# Mutations in a minibinder against a bacterial deaminase-reductase domain protein

The binder covers a patch of helix, strand and loop on its target, a bifunctional deaminase-reductase C-terminal domain-containing protein from Bacteroidales. This surface offers aromatic rings, acidic side chains and backbone groups free to form hydrogen bonds.

Target sequence: MAKIQLLAILSMDGCLADMKTEGRWWLRPDCHGISDIYNKATFELSPDYSMTTLIAEHEKQDDNTVYLIEATHQNADFINALLNMRIVDEIIIYTVPFIAGTGFFLFQKKLPISYWKLTEQKSMPGALRHIYRKVDVEDN

Starting binder, 66 residues: SSLDKFTKEQLDIMQKKAMALVKFTGGDRNTVPYRHTRESLQRNYGLSDEAFDELFNQALEIVKAQ

Computed backbone of the complex, before any changes:
Amino acid sequence: MAKIQLLAILSMDGCLADMKTEGRWWLRPDCHGISDIYNKATFELSPDYSMTTLIAEHEKQDDNTVYLIEATHQNADFINALLNMRIVDEIIIYTVPFIAGTGFFLFQKKLPISYWKLTEQKSMPGALRHIYRKVDVEDN
Amino acid sequence: SSLDKFTKEQLDIMQKKAMALVKFTGGDRNTVPYRHTRESLQRNYGLSDEAFDELFNQALEIVKAQ
């Protein structure tokens, strides 16, 4: 089955710390494993992918295909749609050490409750990385 | 060749992605996966249009040989 993987770089309070924000000491591809995440991905997702195509690909029996999308201000609605459709298989969260307060919250309040298994917890320079795998309640 | 400046590891990653692209699209250059894969590889590795076309054509030949 193809894997849909979400990468998010968030403040301590869950707001987007977009990598395009200048003057921040936040993540660098060469020392936080971000290059490896992109290298392991088969395709990069974007909002112009057909949702019908993505659902069909998710149901395919191809364990080697990885679709990666990194959360940004521009694609947040698309990411929340993916989460609402319950087709995101894995979430990689880098938590960077600031509190945004009134920032841009990635996970919108209209999302249904969902449960995830923590599969990795790693301390990195100036950040924590957590990897969560979807708990598939529909298999019950 | 415009691909000679890359390490073997880099070329292996790029070839794997190009082959997956060919298998997914059937070689069709007018698809969303094609556009995004081209843009991603050109951004991440600094590929010229000629270098990407060489990489994609190599992947086409490999997949056709299957």

The binder's first helix lies against target residues including Asn39 and Phe43, while its second runs past the target's Glu44, Ser46, Asp48 and Tyr49. Each mutant is made from, and compared with, the working design, meaning the best sequence so far. All structures, and every rise, fall or lack of change in affinity, are computed rather than measured.

## Lys17→Thr

Binder Lys17, in the first helix, hydrogen-bonds to the target backbone at Tyr38 and Ala41 and rests against Asn39. With threonine, predicted affinity is lower. The mutant has no reliable modelled position, but threonine is probably too short to reach that backbone.

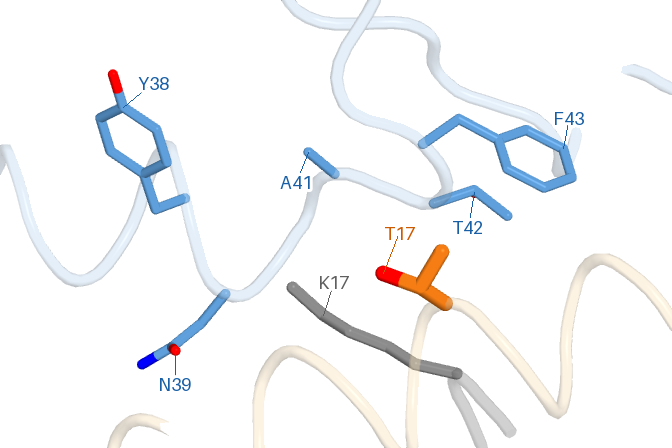
Lys17→Thr is shown with the old side chain gray, the new one orange, and target residues, including Tyr38, Asn39 and Ala41, blue. The close-ups each come from a single predicted structure, whose polar contacts are dashed; only those that persist from model to model count as bonds in the text.

## Ala20→Thr

Ala20, a turn along the same helix, only grazes the target's Thr42 and Phe43. Threonine lowers predicted affinity. Its contacts are uncertain, though a branched side chain may fit poorly here, and threonine favors helices less than alanine does.

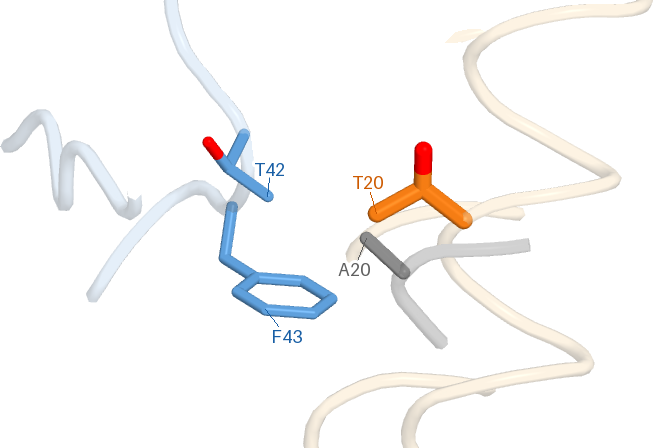
Ala20→Thr appears beside target Thr42 and Phe43.

## Thr37→Ile

In the binder's second helix, Thr37 makes marginal contact with target Phe43. Predicted affinity is lower with isoleucine. No dependable model of the complex emerges, so contacts cannot explain the result.

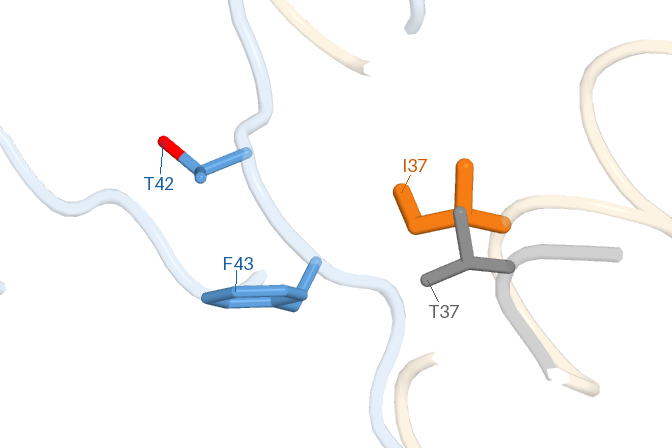
Thr37→Ile is drawn with target Thr42 and Phe43.

## Ala20→Tyr

This mutation puts an aromatic ring where the binder's alanine brushes target Thr42 and Phe43. The mutant has lower predicted affinity, and the starting sequence remains the working design. How it sits on the target is unclear; the ring may need more room than is available.

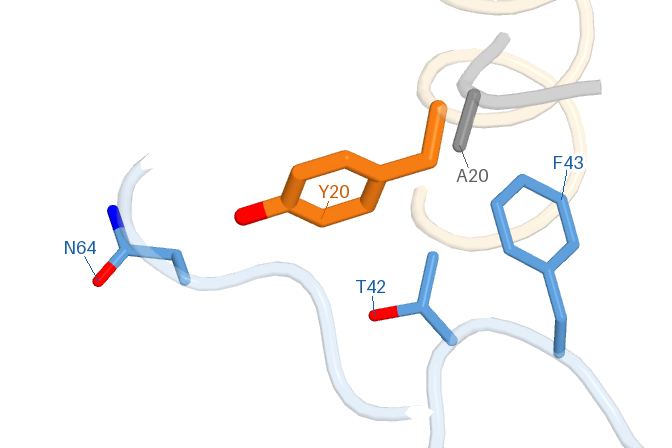
Ala20→Tyr is shown with target Thr42, Phe43 and Asn64.

## His36→Asn

His36, in the binder's second helix, hydrogen-bonds to target Ser46 and Asp48 and lies against both, as well as Tyr49. Asparagine gives far higher predicted affinity and enters the working design.

Asn36 gives up the contacts with Asp48 and Tyr49, keeps a hydrogen bond to Ser46 and adds one to the backbone of target Glu44. Binder Arg35 also gains a bond to Ser46. The compact amide, which can both donate and accept hydrogen bonds, probably matches this strand better than the histidine ring does.

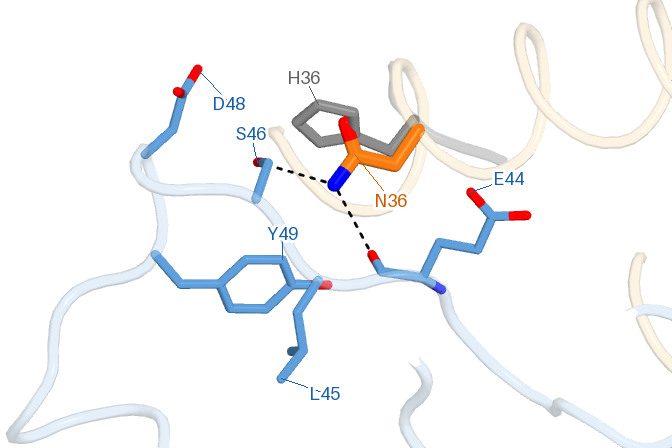
His36→Asn appears among target Glu44, Ser46, Asp48 and Tyr49.

## Arg43→Ile

Binder Arg43 forms a salt bridge from the second helix to target Glu44. Replacing it with isoleucine lowers predicted affinity, so arginine stays. Ile43 finds no lasting partner, binder Ser40 no longer nestles against Glu44, and binder Arg35 loses its bond to target Ser46. Losing the charge pair is the likely cause.

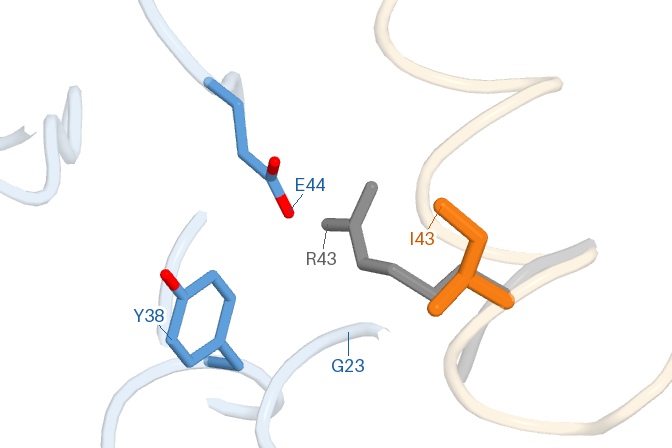
Arg43→Ile is drawn with target Tyr38 and Glu44.

## Phe24→Leu

From the first helix, binder Phe24 leans on target Phe43 and Glu57. Predicted affinity is higher with leucine, which is carried forward alongside Asn36. Leu24 touches the same residues, and binder Arg35 loses its bond to target Ser46, so the contacts offer no clear explanation. A smaller hydrophobic side chain may simply fit more easily.

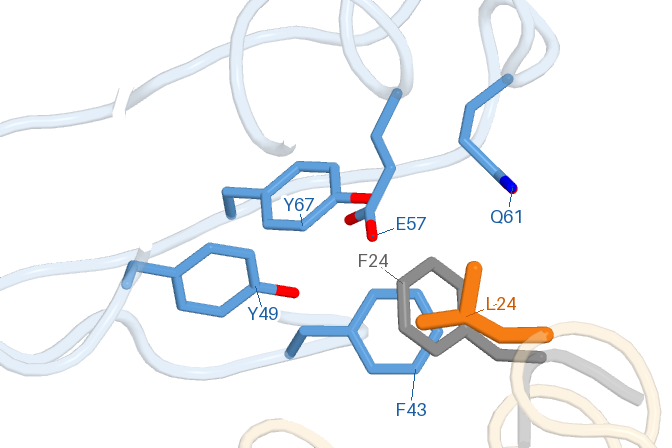
Phe24→Leu is shown with target residues including Phe43 and Glu57.

## Ser40→Ala

Ser40, in the binder's second helix, touches target Glu44 and hydrogen-bonds to it. Alanine leaves predicted affinity about the same, and serine is retained.

Ala40 still touches Glu44 but lacks the bonding hydroxyl, and binder Asn36 loses its bond to that residue's backbone. Meanwhile, binder Leu21 gains contact with target Phe43. Either the hydroxyl contributes little or these changes offset each other.

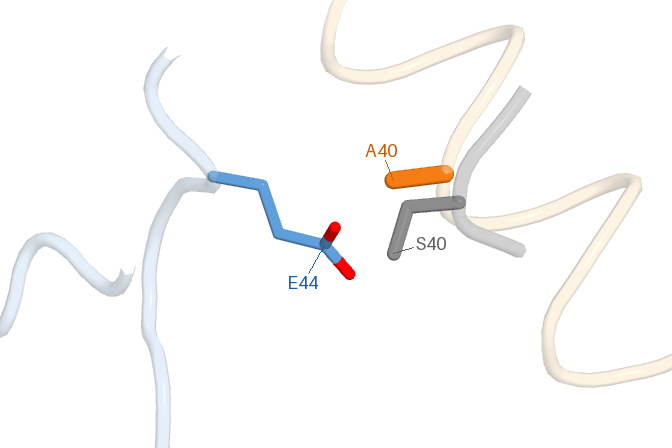
Ser40→Ala appears next to target Glu44.

## Arg35→Lys

Binder Arg35 reaches from the second helix to form a salt bridge with target Asp48. Predicted affinity is essentially unchanged with lysine, and the working design keeps arginine. Lys35 makes the same bridge, suggesting that positive charge matters more here than the shape of the group carrying it.

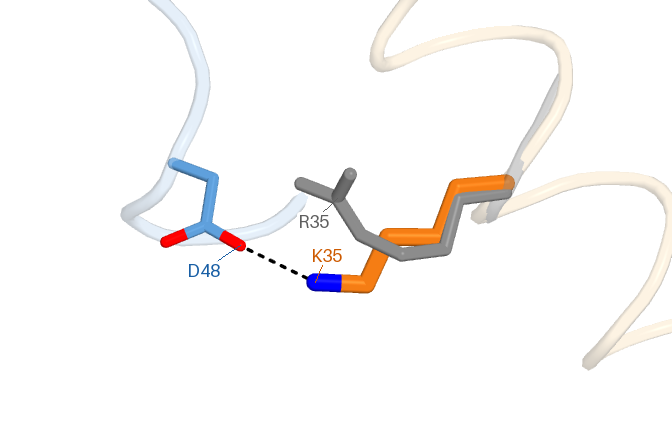
Arg35→Lys is drawn beside target Asp48.

## Lys17→Leu

In the working design, Lys17 now hydrogen-bonds to the target backbone at Asn39 as well as Tyr38 and Ala41. Leucine makes predicted affinity far lower and is not kept. The mutant cannot be placed with confidence, but a hydrocarbon side chain cannot donate hydrogen bonds to backbone carbonyls, which probably accounts for the loss.

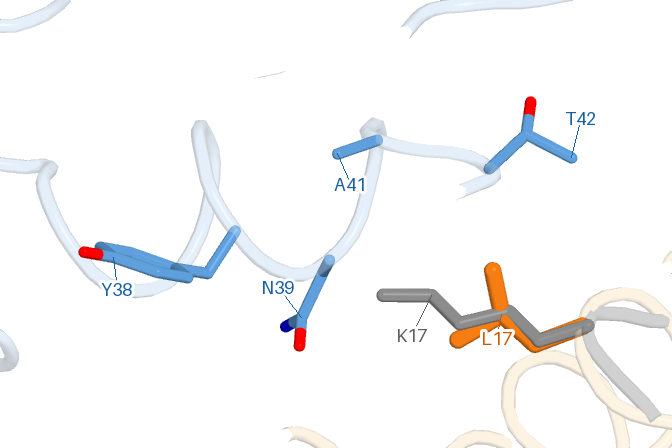
Lys17→Leu is laid onto the earlier design's pose, with target Tyr38, Asn39 and Ala41.

## Asn36→Tyr

Binder Asn36 bonds to target Ser46 and the backbone of Glu44. With tyrosine in its place, predicted affinity is lower, so asparagine remains.

The ring rests on both residues without hydrogen-bonding to either. Binder Leu21 and Thr37 gain contact with target Phe43, while binder Val32 parts from target Asp48. The added packing apparently cannot replace well-placed hydrogen bonds.

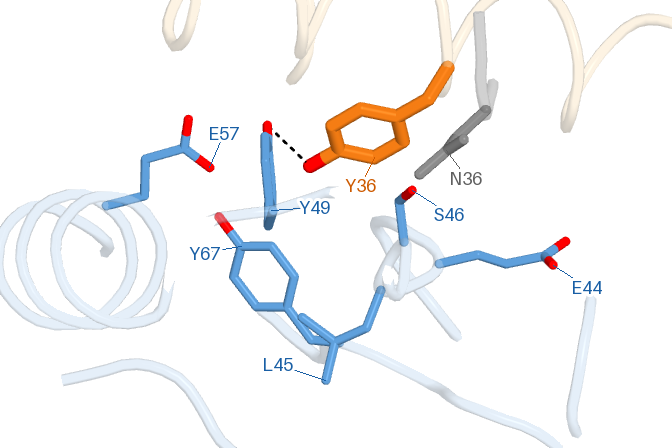
Asn36→Tyr is shown with target residues including Glu44, Ser46 and Tyr49.

## Lys17→Ile

Here a branched hydrocarbon replaces the binder lysine that bonds to the backbone of target Tyr38, Asn39 and Ala41. Predicted affinity is far lower, and lysine stays. The binding geometry is unresolved, though the missing amino group is again the likely cause.

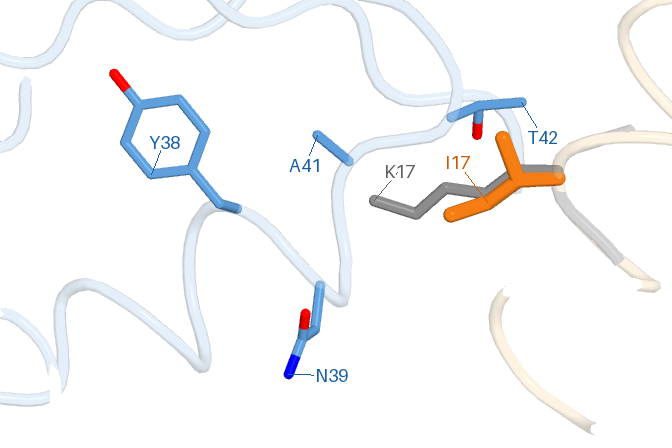
Lys17→Ile is superimposed on the earlier design's pose, near target Tyr38, Asn39 and Ala41.

## Pro33→Met

Pro33, early in the binder's second helix, contacts target Tyr49. The methionine mutant has far higher predicted affinity and becomes the working design.

Met33 keeps the Tyr49 contact and extends to target Phe43 and Tyr67, while binder Arg35 regains its bond to target Ser46. Methionine's flexible, sulfur-containing side chain suits aromatic neighbors, and it probably fills space that proline cannot reach.

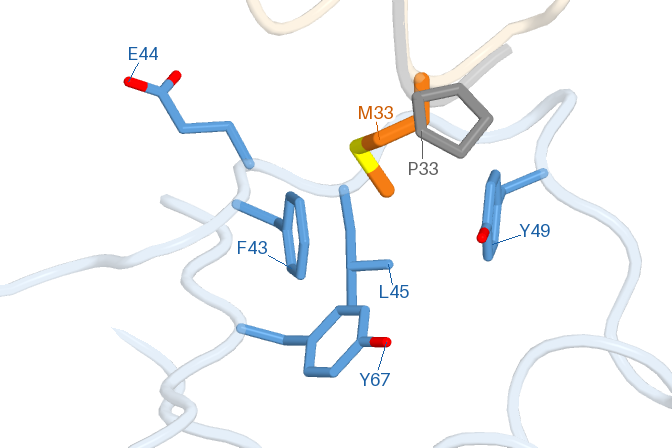
Pro33→Met appears among target Phe43, Tyr49 and Tyr67.

## Ala20→Met

Binder Ala20 now sits against target Phe43. Predicted affinity is far lower with methionine, so alanine is kept. No trustworthy arrangement of the complex results. Since threonine, tyrosine and methionine differ in chemistry but are all larger than alanine, crowding is a plausible shared cause.

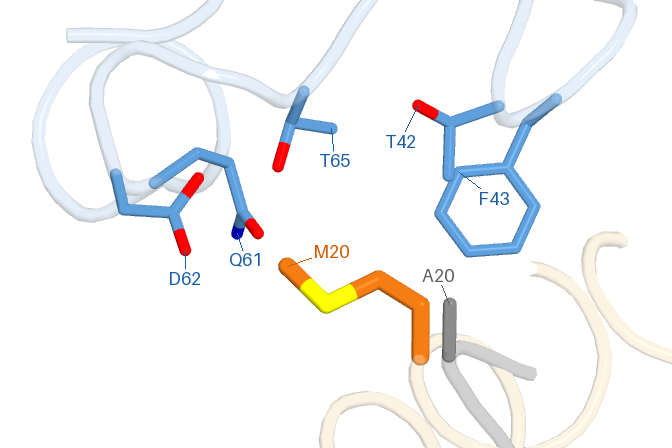
Ala20→Met is drawn with target residues including Thr42, Phe43 and Gln61.

## Tyr45→Gln

Tyr45, in the binder's second helix, hydrogen-bonds to target Asn39. Glutamine makes little difference to predicted affinity and is not adopted. Gln45 preserves the bond, binder Asn44 gains one to target Glu44, and binder Lys17 loses its bond to the Asn39 backbone. The aromatic ring seems dispensable when another polar group can reach the same partner.

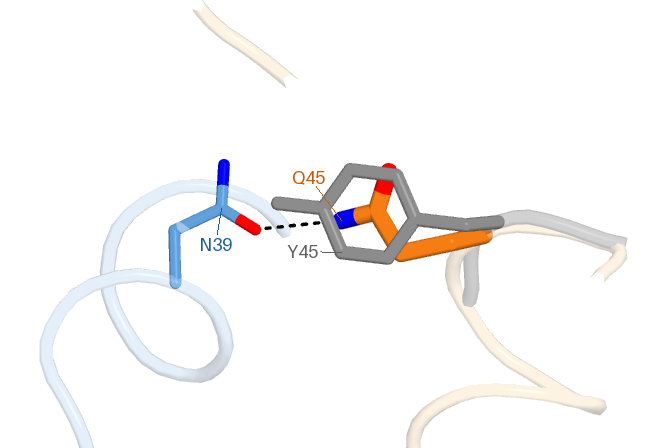
Tyr45→Gln is shown beside target Asn39.

## Lys17→Ile with Met33 present

Isoleucine now replaces Lys17 in the design carrying Met33, where the lysine still bonds to the backbone of target Tyr38, Asn39 and Ala41. Once more predicted affinity is far lower, and lysine is retained. The mutant's placement is uncertain, but the added packing at position 33 does not appear to compensate for losing these bonds.

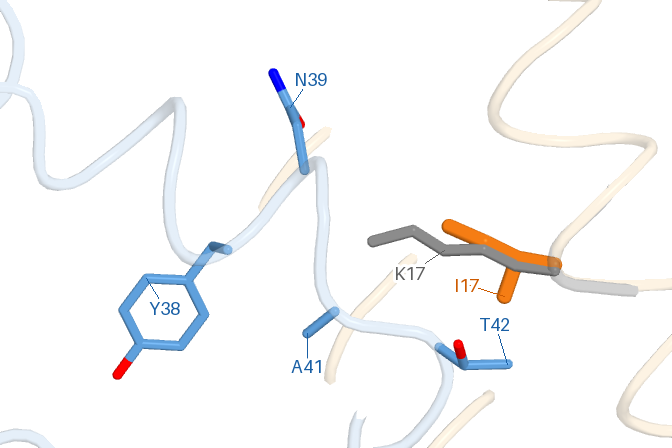
Lys17→Ile is overlaid on the pose of the earlier Met33 design, with target Tyr38, Asn39 and Ala41.

## Val32→Lys

Binder Val32, in the second helix, rests against target Asp48 and Tyr49. Lysine gives far lower predicted affinity, so valine stays.

Lys32 keeps both contacts and adds a hydrogen bond to the Asp48 backbone. Binder Leu21 gains contact with target Phe43, and binder Asn44 bonds to target Glu44. However, binder Arg35 loses its bond to target Ser46, and binder Asn36 its bond to the Glu44 backbone. Disturbing this network may contribute, although each of those bonds is lost in another mutant without penalty, so the size of the drop is unexplained.

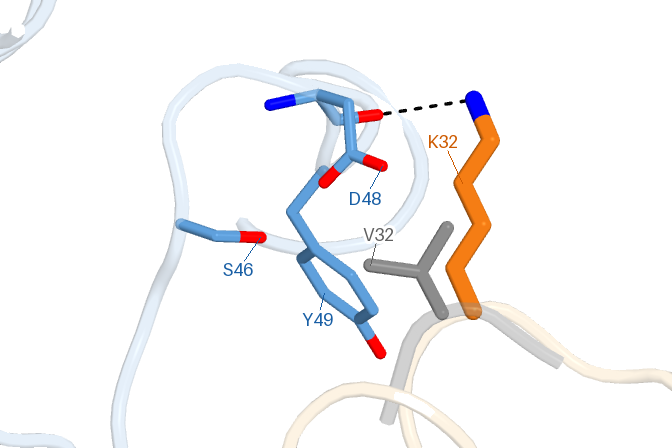
Val32→Lys appears with target Ser46, Asp48 and Tyr49.

## The final design and what the target wants

The best design of the series combines His36→Asn, Phe24→Leu and Pro33→Met, and its predicted affinity is far higher than that of the starting binder.

Final sequence: SSLDKFTKEQLDIMQKKAMALVKLTGGDRNTVMYRNTRESLQRNYGLSDEAFDELFNQALEIVKAQ

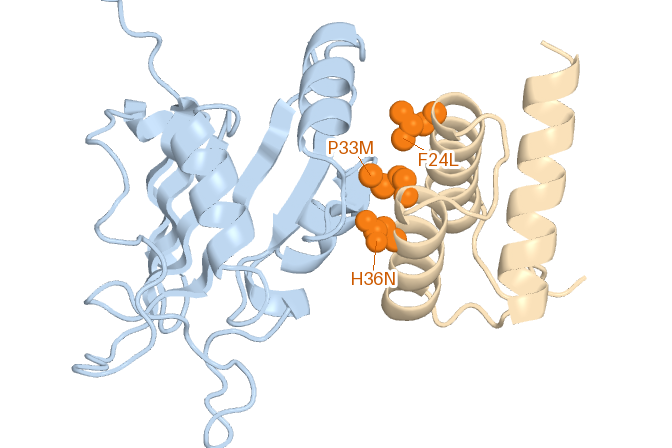
The final complex is shown with the target pale blue, the binder pale orange and the side chains that differ from the start as orange spheres.

The predictions favor a binder that hydrogen-bonds to the target's backbone, using lysine at position 17 for Tyr38, Asn39 and Ala41, and a compact asparagine at 36 for Glu44, with a further bond to Ser46. They also favor hydrophobic side chains of the right size: methionine at 33 among target Phe43, Tyr49 and Tyr67, leucine at 24 and a small alanine at 20 against Phe43, and valine at 32 beside Tyr49.

The target's Glu44 and Asp48 are best met in these models by positive charges, respectively arginine at binder position 43 and either arginine or lysine at 35. Binder positions 40 and 45 appear more tolerant, accepting alanine and glutamine, respectively.

The predictions argue against replacing the binder's Lys17, enlarging Ala20, or placing an aromatic ring at 36, isoleucine at 37 or 43, or lysine at 32.